# Substitutions in a minibinder against a rubrerythrin domain

The target was a rubrerythrin diiron-binding domain-containing protein from Planctomycetota.

Target sequence: MEKQIKDLGERIKELEKVIEVLIVIIPKEEATYKFYQDLAKFTKHEGARRMFIKVANQELSHKDMLEMELKRLQQEIEKLKSTGK

Starting binder sequence: DKIDEEIVKPVLPYEESQKIFAAILKIIAAHPPNGSKESKILRELLDIAKKYSKQLRKIKKSKTYKEFVKELMEIAEEHSNQKSVVLKKLVN

This is the structural model for those sequences.
Amino acid sequence: MEKQIKDLGERIKELEKVIEVLIVIIPKEEATYKFYQDLAKFTKHEGARRMFIKVANQELSHKDMLEMELKRLQQEIEKLKSTGK
Amino acid sequence: DKIDEEIVKPVLPYEESQKIFAAILKIIAAHPPNGSKESKILRELLDIAKKYSKQLRKIKKSKTYKEFVKELMEIAEEHSNQKSVVLKKLVN
């Protein structure tokens, strides 16, 4: 029982570390999305513009995936805390 | 050609990404990674970000803005696709 409670606490601490990193990464992905979006707006070469639009949309989806993972981990932590009661 | 002032604005996300990358490395170094799926995936993302930051730094230092955009076009899709592959591991 004490080993299982200790292992549960270690899992929670690990997820909290992951959440700290996600909170920092998510704004970076939004900045990257805006970077490519702006390049697409101002690049006159049509092939380059289309590629920058494609990459910008992928970066936005990356931000969305990270936000979903953040929510999932917060919910997992809550579940783990109630199990450890 | 003369650098278009509007296109200069996107360079700021690159500079901010260097500060964010350094902050992430400090967090990871203070809390050594274990074998969790989530930690391994984040490390892969950071490795991709580190490689891309090196490529951007080299491109920016040595080029006119026109050449910078051309060379960025060559690596941008690869960088974004590599992130997509890694991030799909989070949903699976």

Nothing was measured in the laboratory, and every structure and outcome below is a computational prediction.

Trial 1. Changing the binder's glutamate 6 to methionine and serine 17 to glutamine gave a much poorer predicted binder, and the starting design remained the running best. These first-helix residues had only grazed the target's Phe42 and Lys28, and neither replacement held a steady contact. The binder shifted, losing packing against target Val21 and Val24 and a hydrogen bond to target Glu14. This wider disturbance may explain the decline.

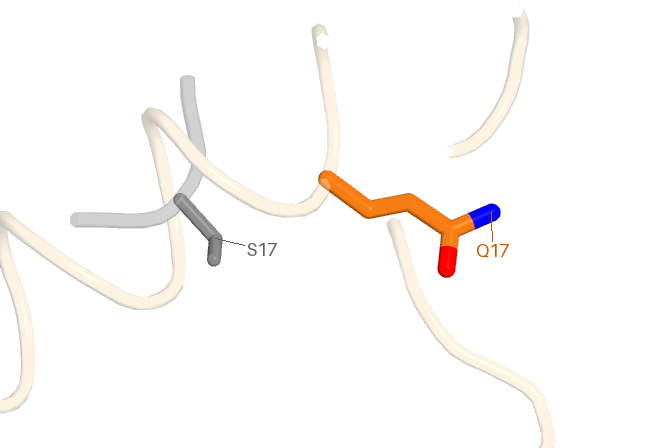
Serine 17 to glutamine, with the old binder laid onto the new pose and no target residue near enough to draw; in close-ups, old side chains are gray, new ones orange and target residues blue. These views use one predicted model apiece and draw its polar contacts as dashes; some don't hold up in repeat predictions, and the text doesn't count them.

Trial 2. With serine 36 to glutamate, glutamate 38 to aspartate and alanine 76 to asparagine, predicted affinity fell steeply, and the variant was discarded. It could not be placed reliably on the target. Binder Ser36 had hydrogen-bonded to target Glu14, Glu38 had formed salt bridges with target Arg11 and Arg72, and Ala76 had rested against target Tyr36 and Met51. Charge repulsion, shorter reach and a polar group in a hydrophobic site were all possible causes.

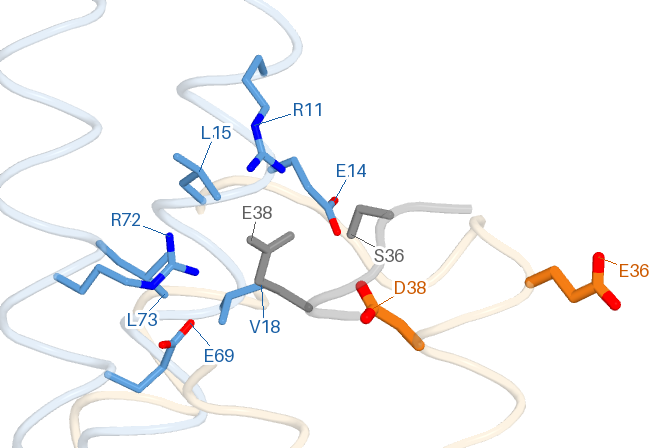
Glutamate 38 to aspartate and serine 36 to glutamate, laid onto the earlier pose near target Arg11, Glu14 and Arg72.

Trial 3. A variant carrying proline 10 to leucine and serine 84 to threonine outperformed the starting design in silico and became the running best. In the first helix, Pro10 had lain against target Phe35 and Asp38, whereas Leu10 reached Asp38, Leu39 and Phe42. Leucine plausibly suited both the helix and this largely hydrophobic patch. In the third helix, Thr84 preserved the serine's hydrogen bonds and packing with target His62. The contribution of each substitution was not separated.

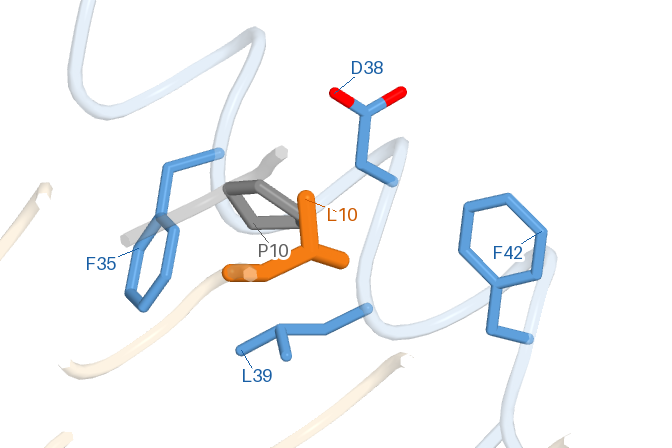
Proline 10 to leucine, with target Phe35, Asp38, Leu39 and Phe42.

Trial 4. Tyrosine 14 to valine, serine 17 to glutamine and methionine 73 to tryptophan together made a far poorer predicted binder, which was not kept. Binder Val14 still touched target Phe35 but lost the tyrosine's hydrogen bond and packing with Thr32, while Gln17 only brushed target Lys28 and Ala31. Binder Trp73 added target Gly47 to the methionine's partners, Ala48, Met51 and Phe52. Too little bulk at position 14 or too much at 73 may have spoiled the fit.

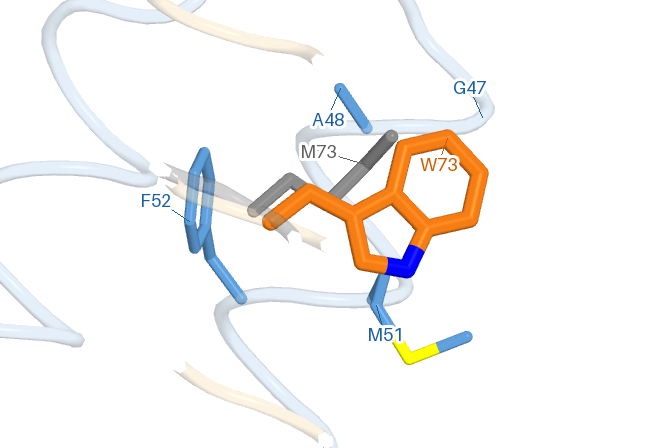
Methionine 73 to tryptophan, with target Gly47, Ala48, Met51 and Phe52.

Trial 5. After asparagine 34 to arginine and glutamate 77 to aspartate, the design underperformed badly in silico and was set aside. No dependable binding pose emerged. The binder's loop residue Asn34 had been in marginal contact with target Glu14, and Glu77 had lain against target Met51 while forming a salt bridge with Lys54. Aspartate may have been too short for those contacts, or arginine may have disturbed the loop.

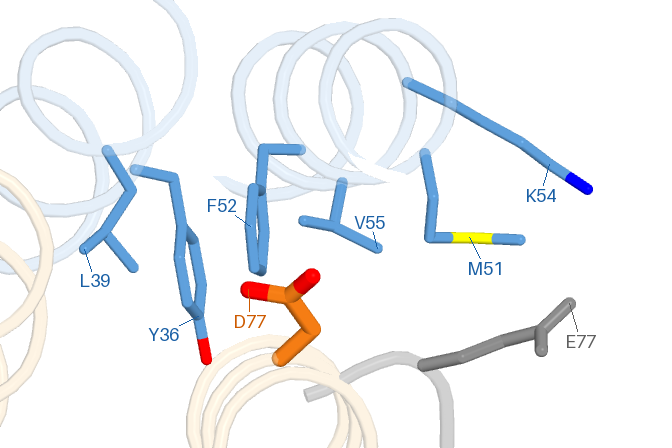
Glutamate 77 to aspartate, laid onto the earlier pose near target Met51, Lys54 and Val55.

Trial 6. Proline 33 to valine, lysine 83 to leucine and threonine 84 to serine lowered predicted affinity sharply, leaving the running best in place. The pose was again uncertain. Binder Pro33 had made no lasting target contact, and serine at 84 had been compatible with the starting pose. Binder Lys83, however, had formed salt bridges with target Glu29 and Glu59, which leucine cannot do. That loss was a likely contributor, although removing the proline could also have loosened the loop.

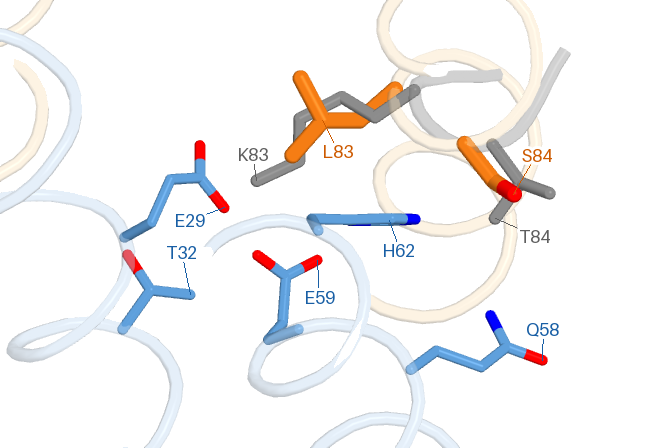
Lysine 83 to leucine and threonine 84 to serine, laid onto the earlier pose near target Glu29, Glu59 and His62.

Trial 7. The single substitution isoleucine 24 to lysine produced a better predicted binder and was carried forward. Both side chains, on the first helix, lay against target Val24, and no new salt bridge appeared. Lysine can pack through its hydrocarbon stem while leaving its charge in water, but the contacts did not explain the gain.

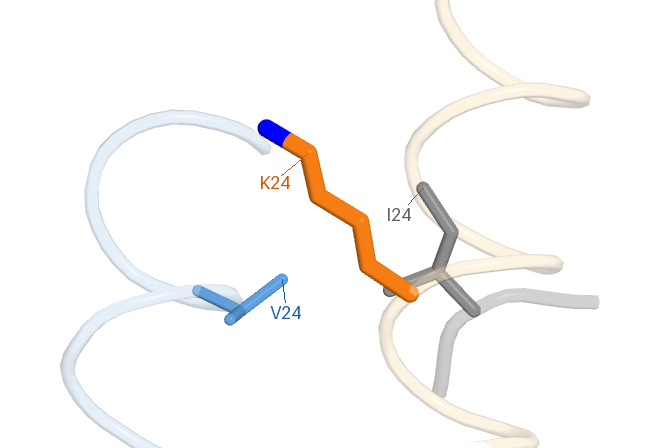
Isoleucine 24 to lysine, with target Val24.

Trial 8. Predicted affinity rose with tyrosine 65 to aspartate, leucine 72 to valine and methionine 73 to valine, and all three third-helix substitutions entered the running best. Binder Tyr65 had skimmed target residues 42 to 45, whereas Asp65 hydrogen-bonded to target His45, which binder Val69 now also touched. Val72 gave up target Leu39 but kept Phe52, and Val73 retained target Ala48, Met51 and Phe52. Smaller side chains may have let the helix settle more snugly, though no one substitution could be credited.

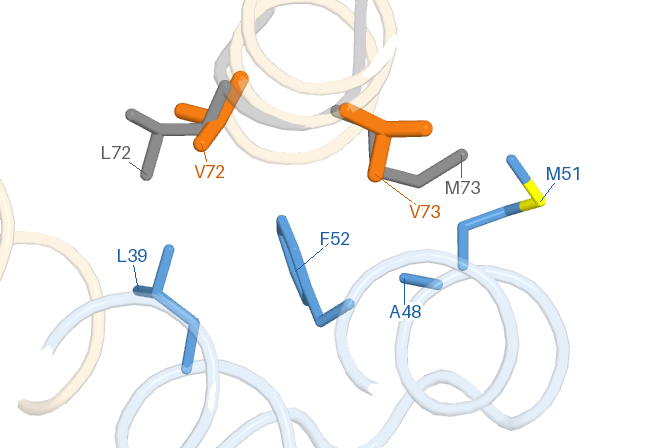
Methionine 73 to valine and leucine 72 to valine, with target Leu39, Ala48, Met51 and Phe52.

Trial 9. Combining serine 17 to isoleucine with alanine 49 to glutamate yielded a poorer predicted binder, so neither was retained. Binder Ser17 had by now acquired a hydrogen bond to target Lys28, which isoleucine could not maintain. On the second helix, Glu49 formed a salt bridge with that lysine where alanine had made no steady contact, but it also approached the like-charged target Glu29. Binder Ile28 lost its backbone hydrogen bond to target Lys17. These costs apparently outweighed the gains, which included a hydrogen bond from binder Tyr14 to target Lys28.

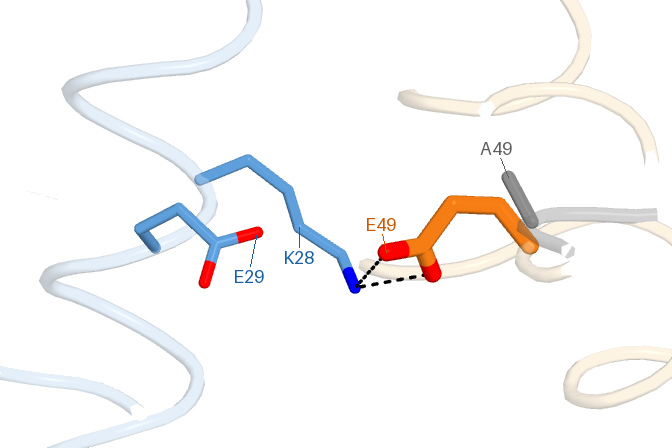
Alanine 49 to glutamate, with target Lys28 and Glu29.

Trial 10. Isoleucine 7 to leucine, glutamate 77 to valine and leucine 87 to phenylalanine left predicted affinity about level, and the running best stood. Binder Leu7 kept the isoleucine's contacts with target Leu39, Phe42 and Thr43, while position 77 exchanged target Met51 for Val55. Binder Phe87 retained target His62 and Leu66, released Met65 and reached Ile25 and Glu29. New hydrogen bonds formed to target Gln58, but binder Glu38 lost its salt bridge with target Arg72, so gains and losses may have cancelled.

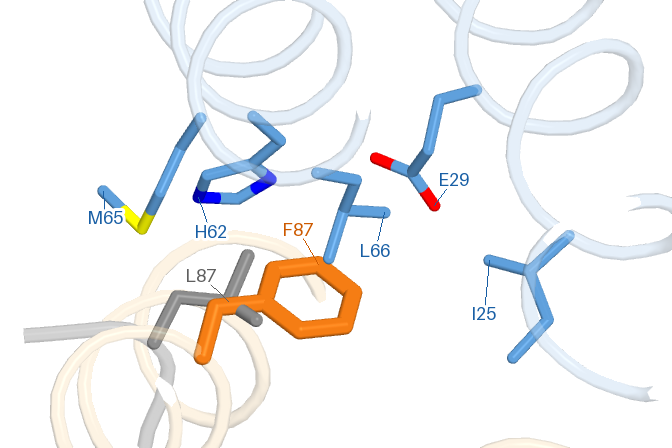
Leucine 87 to phenylalanine, with target Ile25, Glu29, His62, Met65 and Leu66.

Trial 11. The pair phenylalanine 21 to lysine and valine 69 to alanine underperformed the running best by a wide margin in silico and was dropped. Binder Phe21 had covered target Val24, Ile25 and Lys28, but Lys21 found no stable partner. Binder Ala69 lost the valine's contact with target His45 and scarcely reached Phe52. The nearby binder residues Ser17 and Ile28 also lost hydrogen bonds. Reduced hydrophobic packing was the likely cause, perhaps compounded by placing a positive charge near target Lys28.

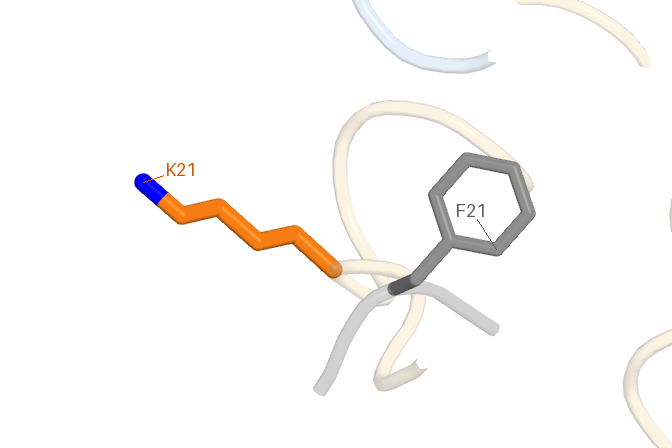
Phenylalanine 21 to lysine, with the old binder laid onto the new pose and no target residue near enough to draw.

Trial 12. On its own, leucine 10 to phenylalanine caused a large fall in predicted affinity, and leucine was kept. The ring touched target Phe35, Asp38 and Phe42 but missed Leu39, as the original proline had. Binder Ile7 also lost target Phe42, and binder Glu38 lost target Leu73. The site appeared to need a hydrophobic side chain of the right shape, with the rigid ring perhaps displacing its neighbours.

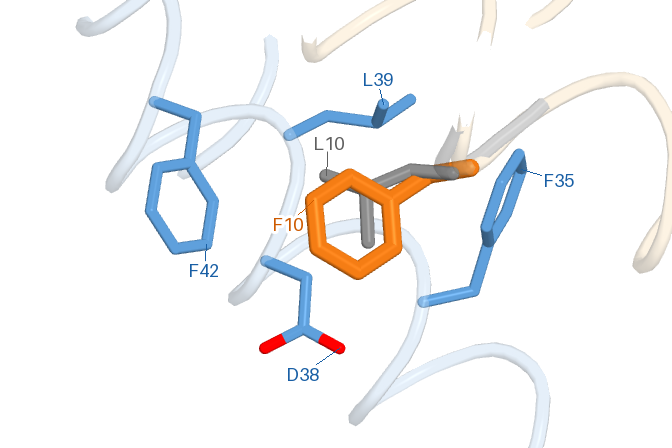
Leucine 10 to phenylalanine, with target Phe35, Asp38, Leu39 and Phe42.

Trial 13. Glutamate 6 to lysine gave a comparable predicted binder and was not adopted. Both binder side chains lay against target Phe42. The contact probably relied on their hydrocarbon portions, which would explain why reversing the charge mattered so little.

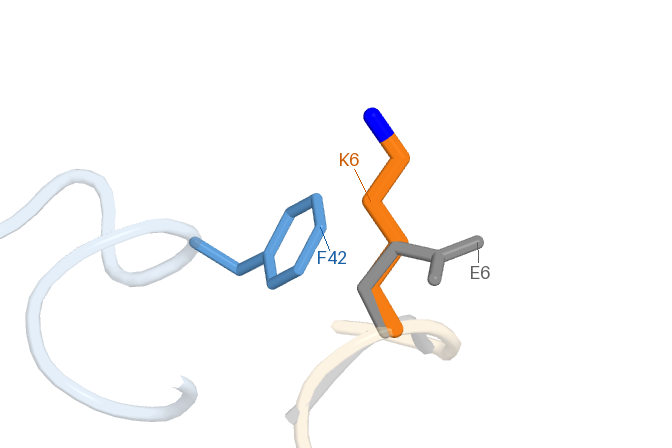
Glutamate 6 to lysine, with target Phe42.

Trial 14. With tyrosine 14 to methionine, the design performed about as well in silico, and the running best was unchanged. Methionine lost the hydrogen bond to target Thr32 but still packed against Thr32 and Phe35, and binder Leu10 gained a contact with the same phenylalanine. The hydrogen bond therefore seemed dispensable if the side chain covered both residues, which valine had not done in trial 4.

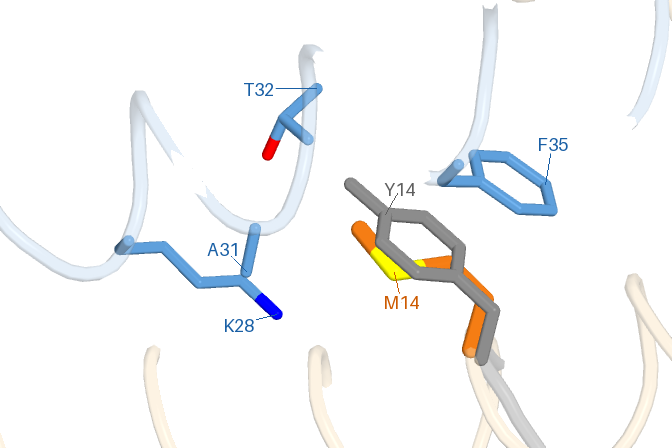
Tyrosine 14 to methionine, with target Lys28, Ala31, Thr32 and Phe35.

Trial 15. Isoleucine 7 to serine, lysine 24 to methionine and lysine 83 to histidine resulted in a much poorer predicted binder, which was rejected. Its position on the target could not be established. Serine removed most of the binder side chain that had met target Leu39, Phe42 and Thr43, and methionine replaced the favoured lysine beside target Val24. Histidine, shorter and mostly uncharged, was unlikely to sustain the salt bridges with target Glu29 and Glu59. Any of the three could have contributed.

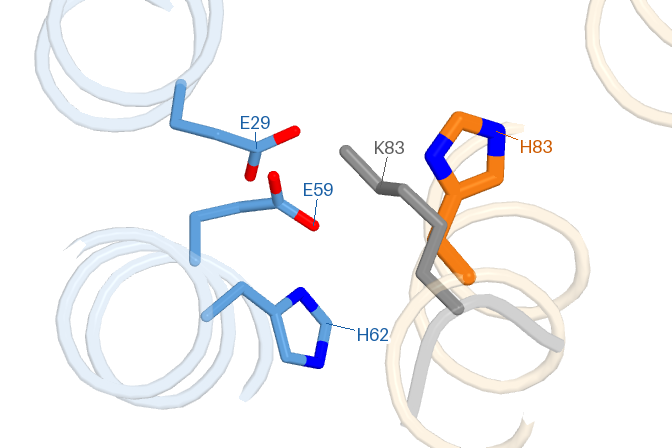
Lysine 83 to histidine, laid onto the earlier pose near target Glu29, Glu59 and His62.

Trial 16. When glutamate 6 to lysine, tyrosine 14 to lysine and glutamine 55 to lysine were combined, predicted affinity fell markedly, and none was carried forward. Binder Lys6 still touched target Phe42 and had been neutral alone, while position 55 had no steady contact in either form. Suspicion thus fell mainly on Lys14, which no longer engaged target Thr32 or Phe35. The binder's Val11, Ser17 and Phe21 lost contacts as well, suggesting that the first helix had loosened.

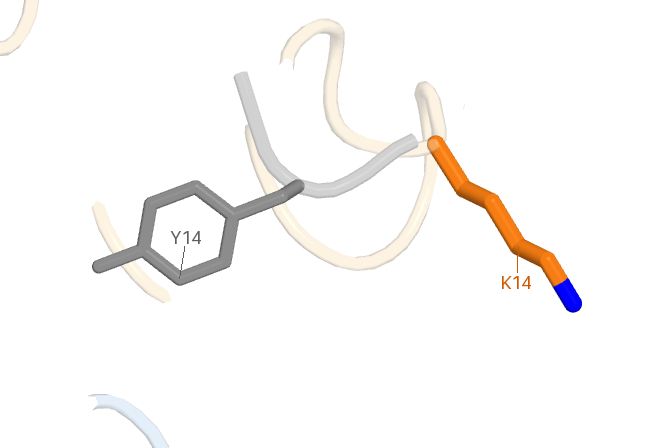
Tyrosine 14 to lysine, with the old binder laid onto the new pose and no target residue near enough to draw.

Trial 17. Alanine 49 to glutamate with leucine 87 to phenylalanine roughly matched the running best in silico and did not replace it. Binder Glu49 sat near target Glu29, this time without a salt bridge, and Phe87 repeated its contacts from trial 10. Binder Leu45 and Val91 gained packing, while Glu38 again lost target Arg72. Since Glu49 was tolerated here, the decline in trial 9 may have owed more to replacing Ser17.

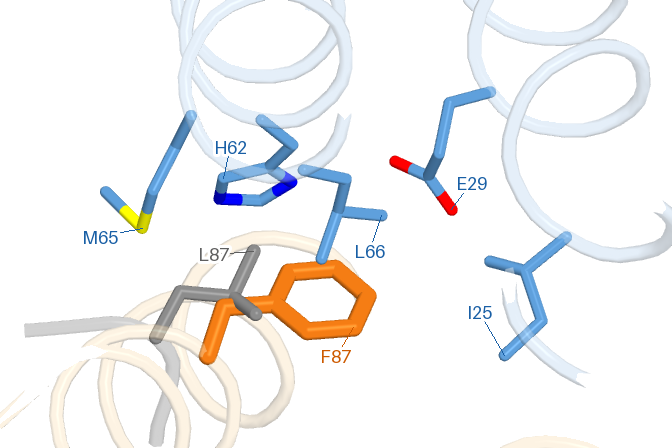
Leucine 87 to phenylalanine, with target Ile25, Glu29, His62, Met65 and Leu66.

Trial 18. Tyrosine 14 to methionine together with glutamate 77 to valine made no appreciable difference to predicted affinity, and the running best was retained. Binder Met14 again covered target Thr32 and Phe35. Val77 only grazed target Met51 and Val55, where the glutamate had packed against Met51, suggesting that position 77 contributed little in this design.

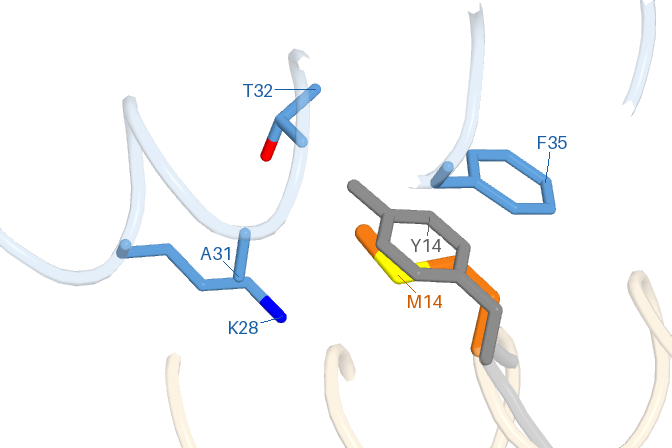
Tyrosine 14 to methionine, with target Lys28, Ala31, Thr32 and Phe35.

The best design overall came from trial 8 and carried Leu10, Lys24, Asp65, Val72, Val73 and Thr84. It was a far better predicted binder than the starting design, with a confidently modelled interface.

Final binder sequence: DKIDEEIVKLVLPYEESQKIFAAKLKIIAAHPPNGSKESKILRELLDIAKKYSKQLRKIKKSKTDKEFVKEVVEIAEEHSNQKTVVLKKLVN

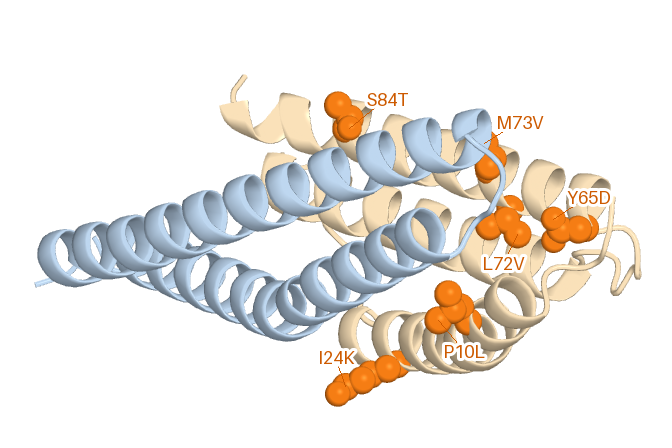
The final complex, with the target pale blue, the binder pale orange and side chains that differ from the start as orange spheres.

On the binder's first helix, the predictions favoured well-fitted hydrophobic packing. This meant isoleucine or leucine at 7 and leucine at 10 against target Leu39 and Phe42, tyrosine or methionine at 14 against target Thr32 and Phe35, and phenylalanine at 21 over target Val24 and Ile25. Lysine was preferred to isoleucine at 24. On the third helix, they favoured valines at 72 and 73 against the patch around target Phe52, in combination with Asp65 and Val69 beside target His45.

Polar contacts completed the modelled interface. Binder Ser17 met target Lys28, Asn34, Ser36 and Ser39 met target Glu14, and Glu38 bridged target Arg11 and Arg72. Binder Lys83 paired with target Glu29 and Glu59, and Thr84 with target His62. Positions 6, 77 and 87 tolerated some variation.

The clearest substitution to avoid was phenylalanine at 10. With less certainty, because these changes came in combinations, the predictions also argued against valine or lysine at 14, lysine at 21, tryptophan at 73, and replacing Ser17 or Lys83.